# Fitting a minibinder to serine acetyltransferase

How can a small protein cover exposed aromatic rings while also satisfying the positive charges around them? This site on bacterial serine acetyltransferase poses that problem: phenylalanines and tyrosines lie among lysines and arginines, mostly on helices. None of the binders here has been made or tested, and all structures and binding effects are computed predictions.

Target sequence: MKRFFSALVRRVLYGAGTEAFWRHRDKALSAKTAFFRKYHRYRYTKISYKNGSSIPDSAKIDGHLTMPHGMSGIFVSKGAVIGKNCTVFQQVTIGSNAIEGSKSYGAPVIGDNVYIGAGAKIIGGVTVGDNVRIGANCVVTESVPADSTVVLQKPRVIVRPGGQSNVFRTFGE

Starting binder, 69 residues: DDEDILLFVDDIKKTKDEDELAFLLQMLQEYVDDDDDEYAKKEFKKLIKYLKKNGKFKNPKVIEIVKKN

Predicted starting complex, target first:
């Protein structure tokens, strides 16, 4: 890999795309006419779609999310509420539960200064308190009190002293 | 808002997907038809002239809008 494809170049490209996303989303929210609102929604939606993501302006986000690895795979429900100074890594879902009668019906309400690790899922009408840290790939379906850290159980490690084969074989070979 | 019109026009000029182009052109056409935005009307006329000179289109809606104006 040549140096001109460094993290700096990738950060500029991601920052330009992410910055444009938030700029258009902000302009959609403050647009004076339906035309300009539709245009800015078109623009930020196109950016998020290219990244396999969705963060609609109907989700109430106080400020901008910090997204250290860009928007890749981030989905936020239309009904979600997210406070200030939140960090969201790639592949995070902040999703609603639309099944009536469900214990956690509704969309998540997330407080201030929340850190959401890569691949985490926050689903349903749950509340995540201020200053919560959610570990990578955690699935949160119950409310989390403020000042907490959510982690997965440690994985089970099974040692194979005789070794094992990891030969990959394409299907039909 | 004049800056946003220029941004919109620039997006149309850069758009290669003709279904997307039809959507954007129709949106701008409706805006200039329904609003008293003289700047937008002026820029729309310039854009149509540019598209007639520089584009070959297959999408029927794009052809209709360009030919109509």
């Amino acid at each position: 890999m040549k140096r001109f494809f460094s993290a700096l170049v990738r950060r500029v490209l991601y920052g330009a795309g992410t910055e444009a996303f938030w700029r258009h989303r902000d302009k959609a929210l403050s647009a004076k006419t339906a035309f300009f609102r539709k245009y800015h929604r078109y623009r930020y939606t196109k950016i998020s779609y290219k990244n396999g993501s969705s963060i609609p302006d109907s989700a109430k986000i106080d400020g901008h999310l910090t997204m250290p690895h860009g928007m890749s795979g981030i989905f936020v429900s239309k009904g979600a509420v997210i406070g200030k100074n939140c960090t969201v890594f790639q592949q995070v879902t902040i999703g609603s539960n639309a099944i009536e009668g469900s214990k956690s019906y509704g969309a998540p309400v997330i407080g201030d200064n929340v850190y959401i690790g890569a691949g985490a899922k926050i689903i349903g009408g749950v509340t995540v308190g201020d200053n919560v840290r959610i570990g990578a790939n955690c699935v949160v379906t119950e409310s989390v009190p403020a000042d907490s850290t959510v982690v997965l159980q440690k994985p089970r490690v099974i040692v194979r002293p005789g070794g094992q084969s990891n030969v990959f074989r394409t299907f039909g070979e | 808002d004049d800056e946003d019109i220029l941004l919109f026009v620039d997006d149309i000029k850069k758009t290669k997907d003709e279904d997307e182009l039809a959507f954007l052109l129709q949106m701008l056409q409706e805006y200039v038809d329904d609003d008293d935005d003289e700047y937008a009307k002026k820029e729309f006329k310039k854009l149509i002239k540019y598209l007639k000179k520089n584009g070959k289109f297959k999408n029927p809606k794009v052809i209709e809008i360009v030919k109509k104006n």

At the start, the binder's first helix runs past target F35, F36 and Y39, with binder D4 paired to target K27 and binder D11 to target R43. Its second helix covers target F35, Y39 and Y42, with binder E20 paired to target K46. Every substitution is in the binder, and each mutant is built from and compared with the running best, initially the starting design.

## Mutant 1

True or false: D1→G/F23→Q/M27→F strengthens predicted binding.

False; it is predicted to be far weaker, with no reliable pose. Binder D1 only grazes target F36, but in the second helix F23 rests on target Y42 and M27 on target F35 and Y39. Replacing a ring with an amide and a flexible chain with a rigid ring may spoil that fit, though the effects cannot be separated.

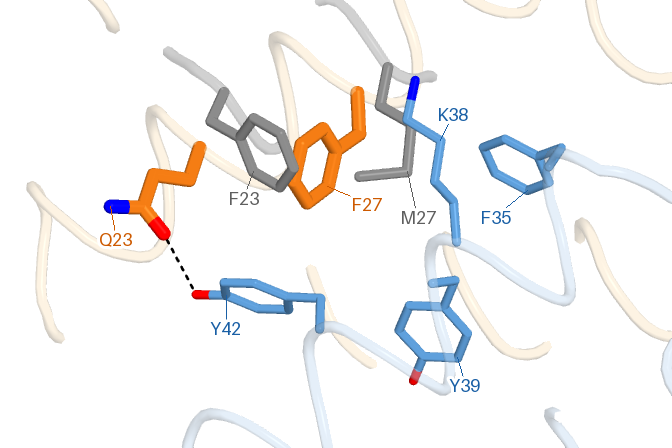
M27→F and F23→Q near target F35, K38, Y39 and Y42, with old side chains gray, new ones orange and target residues blue. Only one of the repeated predictions is pictured each time, with dashes for its possible hydrogen bonds; the text follows the consensus of the predictions, so the two can differ.

## Mutant 2

Does L24→F weaken predicted binding?

Yes, it does. The leucine, in the second helix, packs against target Y42; the phenylalanine keeps that contact and also reaches target R43. The contacts do not explain the loss, but they show that touching more of the target is no guarantee of improvement.

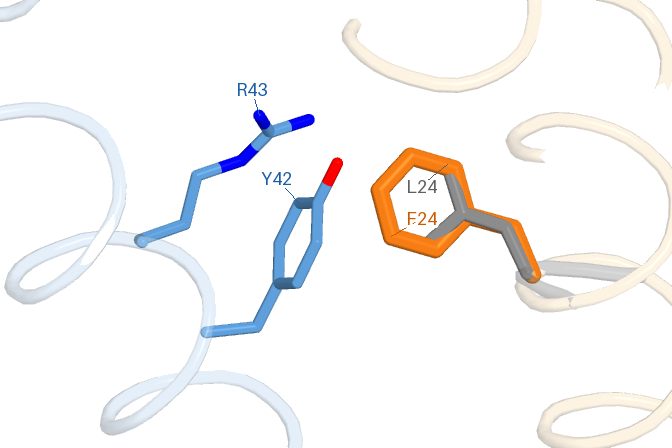
L24→F by target Y42 and R43, with the old binder laid onto the new pose.

## Mutant 3

Is F8→A/E20→Y/Y31→F predicted to be better, worse or a tie?

Much worse, and the binder cannot be placed with confidence. Alanine removes the first-helix ring that covers target F35 and Y39, while tyrosine removes the charge that pairs with target K46. Either could be costly, and the effect of dropping the hydroxyl from binder Y31, beside target F35, stays unknown.

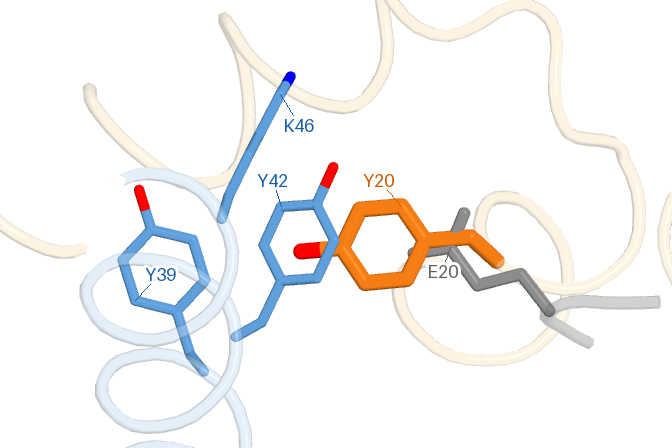
E20→Y with target Y39, Y42 and K46.

## Mutant 4

What is the binding verdict on E20→D?

Unfavorable: weaker predicted binding. Aspartate preserves the hydrogen bond to target Y42 and the salt bridge to target K46, but no longer packs against either. Glutamate's extra methylene seems to matter, supplying nonpolar contact on the way to its charged partner.

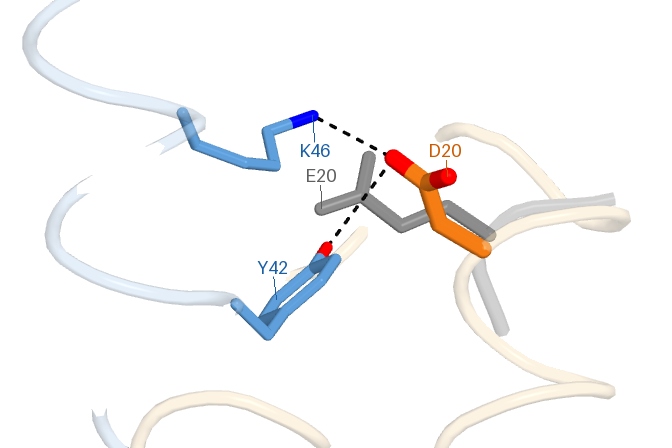
E20→D beside target Y42 and K46.

## Mutant 5

True or false: D1→S/D4→Y is expected to tighten binding.

False; the prediction is far weaker, and no dependable pose emerges. Binder D1 is peripheral, whereas D4, in the first helix, forms a salt bridge with target K27, hydrogen-bonds to target H40 and lies against target F36. Tyrosine is bulkier and uncharged, making it the likelier cause, although it is not tried alone.

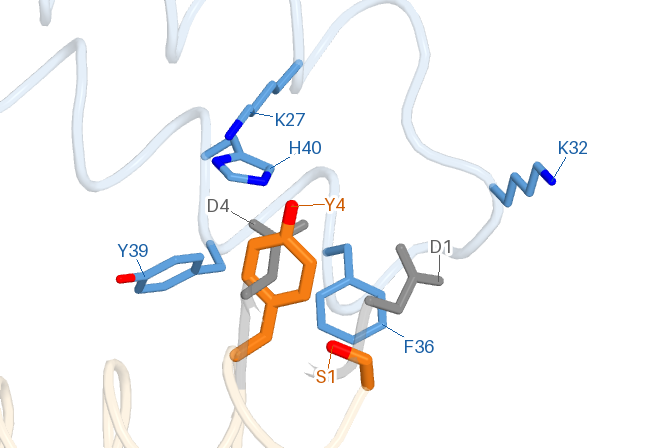
D4→Y and D1→S near target K27, F36, Y39 and H40.

## Mutant 6

Does D11→R/L24→N/M27→Y weaken modelled binding?

Yes, and the pose shifts. Binder D11 hydrogen-bonds to target Y39 and pairs with target R43; arginine reverses the charge and only brushes target F36 and Y39. Binder N24 trades packing on target Y42 for packing and a hydrogen bond with target Y39. Binder Y27 extends to target K38 and Y42 and hydrogen-bonds to the backbone of target F35.

Meanwhile, binder D4 leaves target K27 for T33, and binder E20 loses its hydrogen bond to target Y42. The new contacts apparently cannot repay the broken polar ones.

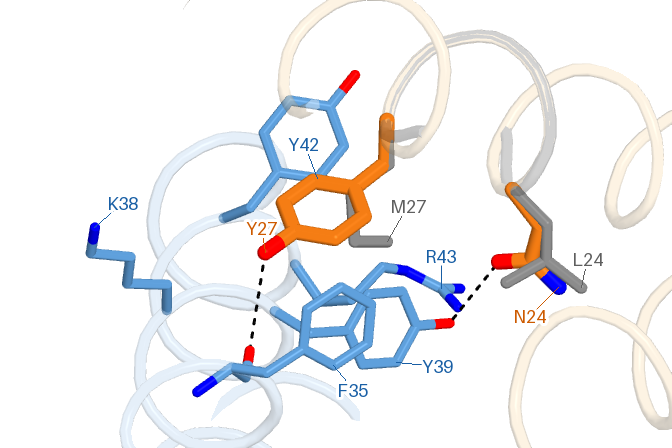
M27→Y and L24→N among target F35, K38, Y39, Y42 and R43, with the old binder laid onto the new pose.

## Mutant 7

Which tag fits the prediction for I5→F/D11→N/E20→N: better, worse or tie?

Worse by a wide margin, with no trustworthy placement. The amides cannot form the salt bridges that binder D11 and E20 make to target R43 and K46. Phenylalanine also adds bulk where binder I5 meets target F35 and F36. Lost charge is a plausible cause, but crowding may contribute.

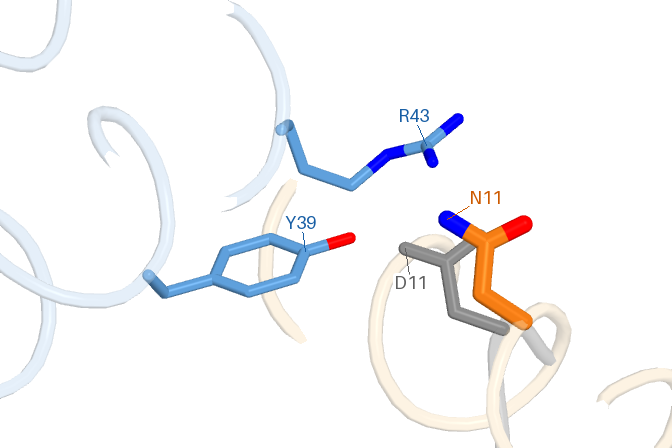
D11→N by target Y39 and R43, with the mutant laid onto the earlier design's pose.

## Mutant 8

What is the verdict on F8→L?

Favorable: stronger predicted binding, so this becomes the running best. Leucine keeps the packing against target F35 and Y39, and its backbone gains a hydrogen bond to that tyrosine. Binder Y31 now reaches target F36 too. A smaller side chain that is still hydrophobic may let the helices settle closer.

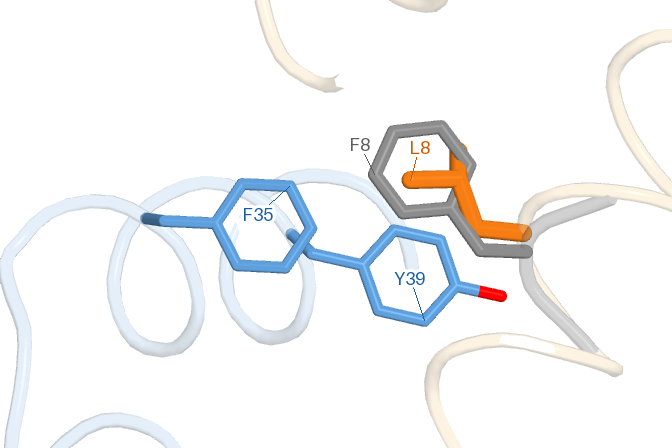
F8→L against target F35 and Y39, with the old binder laid onto the new pose.

## Mutant 9

True or false: I5→T improves predicted binding.

False; it falls sharply. Isoleucine packs against target F35 and F36, while the smaller, more polar threonine merely skims F36. The pose moves: binder E3 and L7 pick up target K27, but binder L7 loses target Y39 and binder M27 loses target K38. In this sequence, the isoleucine appears to help seat the first helix.

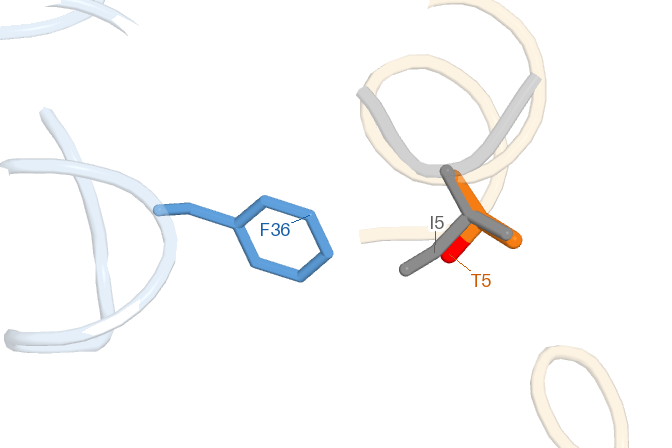
I5→T near target F36, with the old binder laid onto the new pose.

## Mutant 10

Does K14→Q/Y39→F weaken predicted binding?

No, it strengthens it, and both substitutions carry forward. Binder K14, in the first helix, puts a positive charge near target R11; neutral glutamine removes that likely repulsion while making little contact. In the third helix, binder Y39 has no lasting partner, but phenylalanine packs against F4 in a target loop.

Binder D2 and E3 also meet target F4, and binder D1 pairs with target K27, although binder L8 loses its backbone hydrogen bond. Either substitution, or both, could account for the gain.

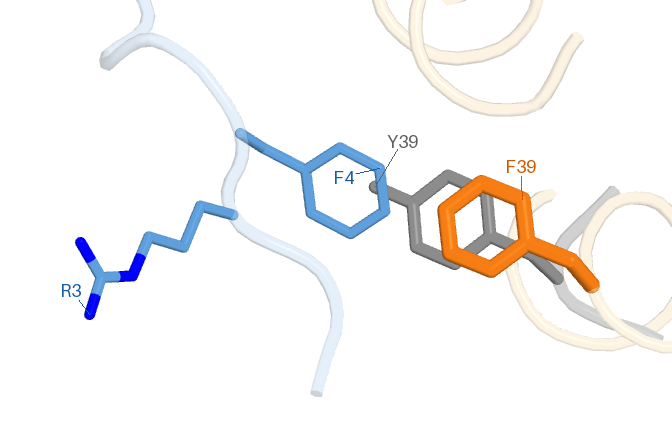
Binder Y39→F near target R3 and F4.

## Mutant 11

Better, worse or tie: how is D4→N/L6→Y/E20→V predicted to fare?

Far worse, with no convincing pose. Neutralizing binder D4 and E20 rules out their salt bridges to target K27 and K46. Tyrosine also enlarges the first-helix side chain lying against target F4 and R10. Any of these could unseat the binder.

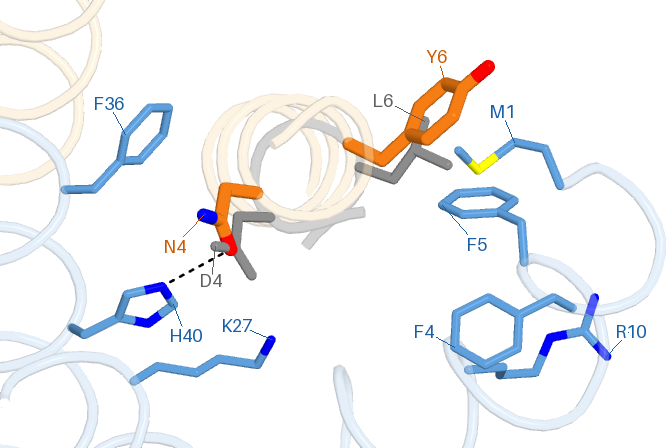
D4→N and L6→Y near target F4, R10, K27, F36 and H40.

## Mutant 12

What is the binding verdict on I5→T/L24→F/D35→V?

Favorable: binding is predicted to strengthen, and the whole set joins the running best. Binder T5 again makes scant contact with target F36. Binder F24 now spans target Y39 and Y42, where leucine meets only Y42. In a binder loop, valine replaces an unengaged aspartate and packs against target F35, as binder E30 and D34 now do. Binder L7 gains target K27, while binder D1 loses it and binder E3 draws back from target F4 and F5.

I5→T and L24→F each do harm alone in earlier backgrounds. New cover on target F35 may compensate for the missing isoleucine, but no mutant isolates the valine's contribution.

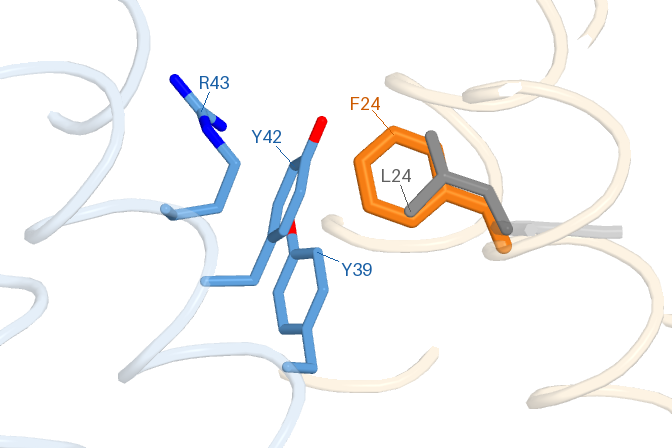
L24→F with target Y39, Y42 and R43.

## Mutant 13

True or false: L6→R strengthens modelled binding.

False; it becomes far weaker. Leucine packs against target F4 and R10, whereas arginine finds no stable partner. Binder D2 also loses target F4, and binder L7 loses target R10 and Y39. A positive charge replacing a hydrophobic group beside a target arginine probably loosens this stretch of helix.

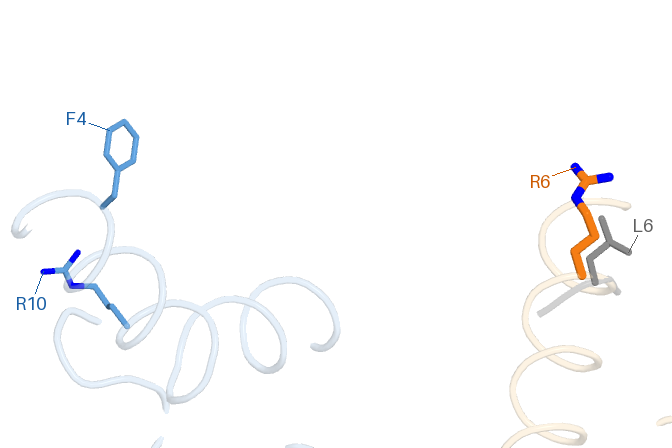
L6→R near target F4 and R10.

## Mutant 14

Does D2→A weaken predicted binding?

No, it looks about the same, and the running best keeps D2. At this end of the first helix, alanine packs against target F4 just as aspartate does, suggesting that the carboxylate adds little.

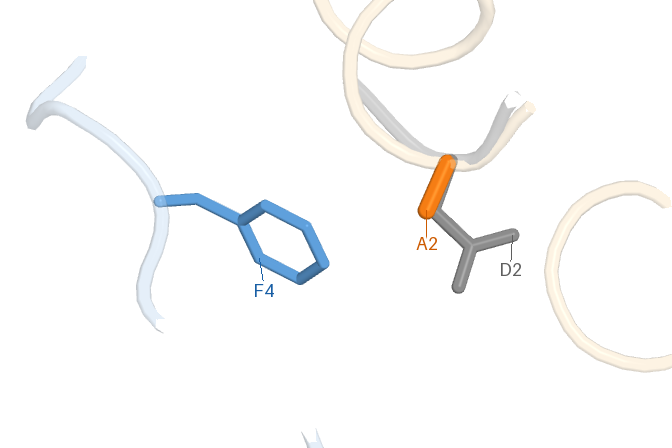
D2→A beside target F4.

## Mutant 15

Which tag suits the prediction for D2→E/L6→I/F39→D: better, worse or tie?

Much worse. Binder I6 retains the leucine's contacts with target F4 and R10, but binder E2 and D39 lose hold of target F4. Binder E3 and L7 gain that ring and binder L8 gains target F35, while target R10, F35 and F36 lose binder L7, E30 and Y31, respectively. Putting a carboxylate where one ring meets another is a likely culprit, though not an isolated one.

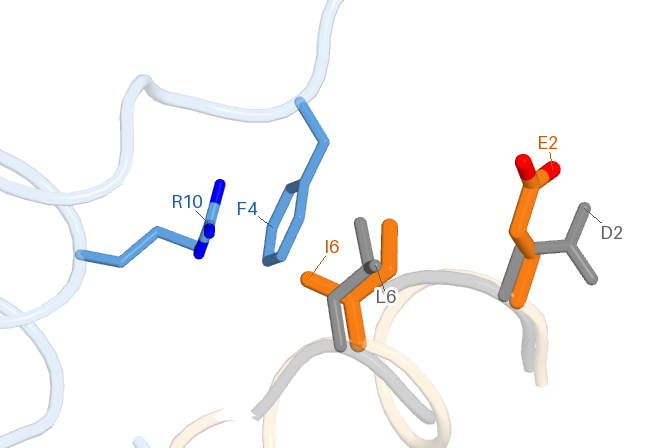
L6→I and D2→E near target F4 and R10.

## Mutant 16

What is the verdict on D4→M/L6→R?

Strongly unfavorable: predicted binding is far weaker and the pose is unresolved. Methionine cannot reproduce the aspartate's polar bonds to target K27 and H40. However, L6→R, facing target F4 and R10, is already very damaging alone, so this mutant says little about position 4.

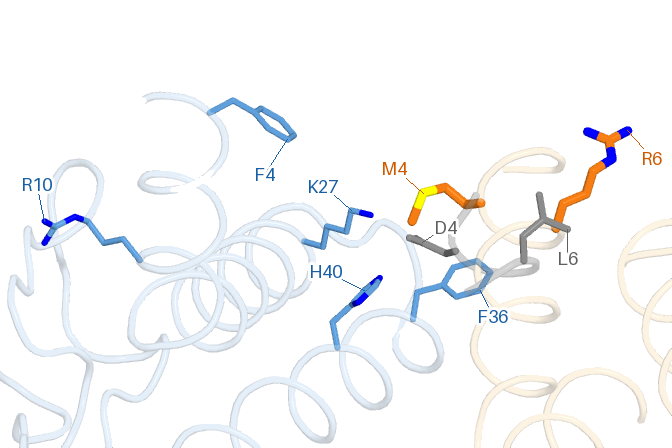
D4→M and L6→R near target F4, R10, K27, F36 and H40.

## Mutant 17

True or false: E3→R/Q14→N is expected to strengthen binding.

False; a large loss is predicted. Binder E3 lightly touches target F4, F5, Y14 and K27, and binder Q14 now hydrogen-bonds to target R11. Neither replacement holds a contact, and binder D2 and L6 slip off target F4, with L6 also leaving target R10. Arginine may be repelled by this basic surface, and asparagine may be too short.

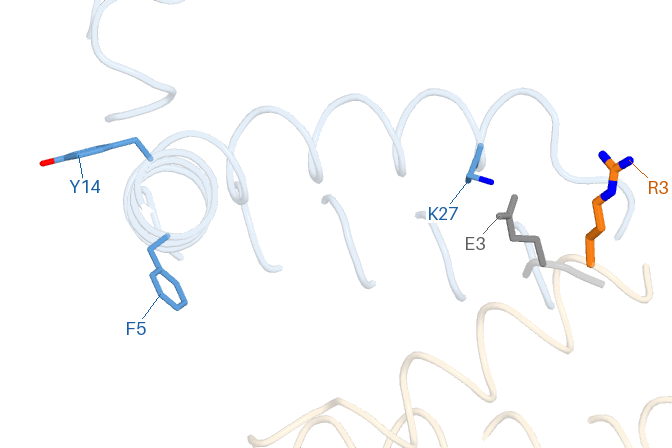
E3→R near target F5, Y14 and K27.

## What this target wants

The best design overall is mutant 12, carrying I5→T/F8→L/K14→Q/L24→F/D35→V/Y39→F. It has a confidently modelled interface and is predicted to bind far better than the start.

Final binder: DDEDTLLLVDDIKQTKDEDELAFFLQMLQEYVDDVDDEFAKKEFKKLIKYLKKNGKFKNPKVIEIVKKN

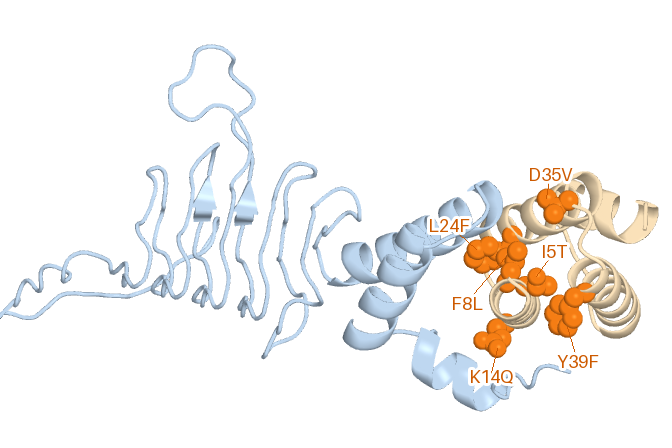
The final complex, with the target pale blue, the binder pale orange and side chains that differ from the start as orange spheres.

The predictions favor hydrophobic cover over the target's rings. Binder L6 and F39 meet target F4, binder L7 and L8 meet target Y39, and binder F23, F24, M27, Y31 and V35 spread across target F35, F36, Y39 and Y42. Size matters: leucine outperforms phenylalanine at binder position 8, while T5 and F24 succeed only as part of a combination.

Around that cover, the predictions favor acids facing bases: binder D4, D10, D11 and E20 pair with target K27, R10, R43 and K46, respectively. Position 20 prefers glutamate to aspartate, neutral Q14 suits target R11, and position 2 tolerates alanine.

They disfavor arginine at binder position 6. With less certainty, because the substitutions come in groups, they also argue against positive charge at positions 3, 11 and 14, an acid at 39, and removing the acids at 4, 11 and 20.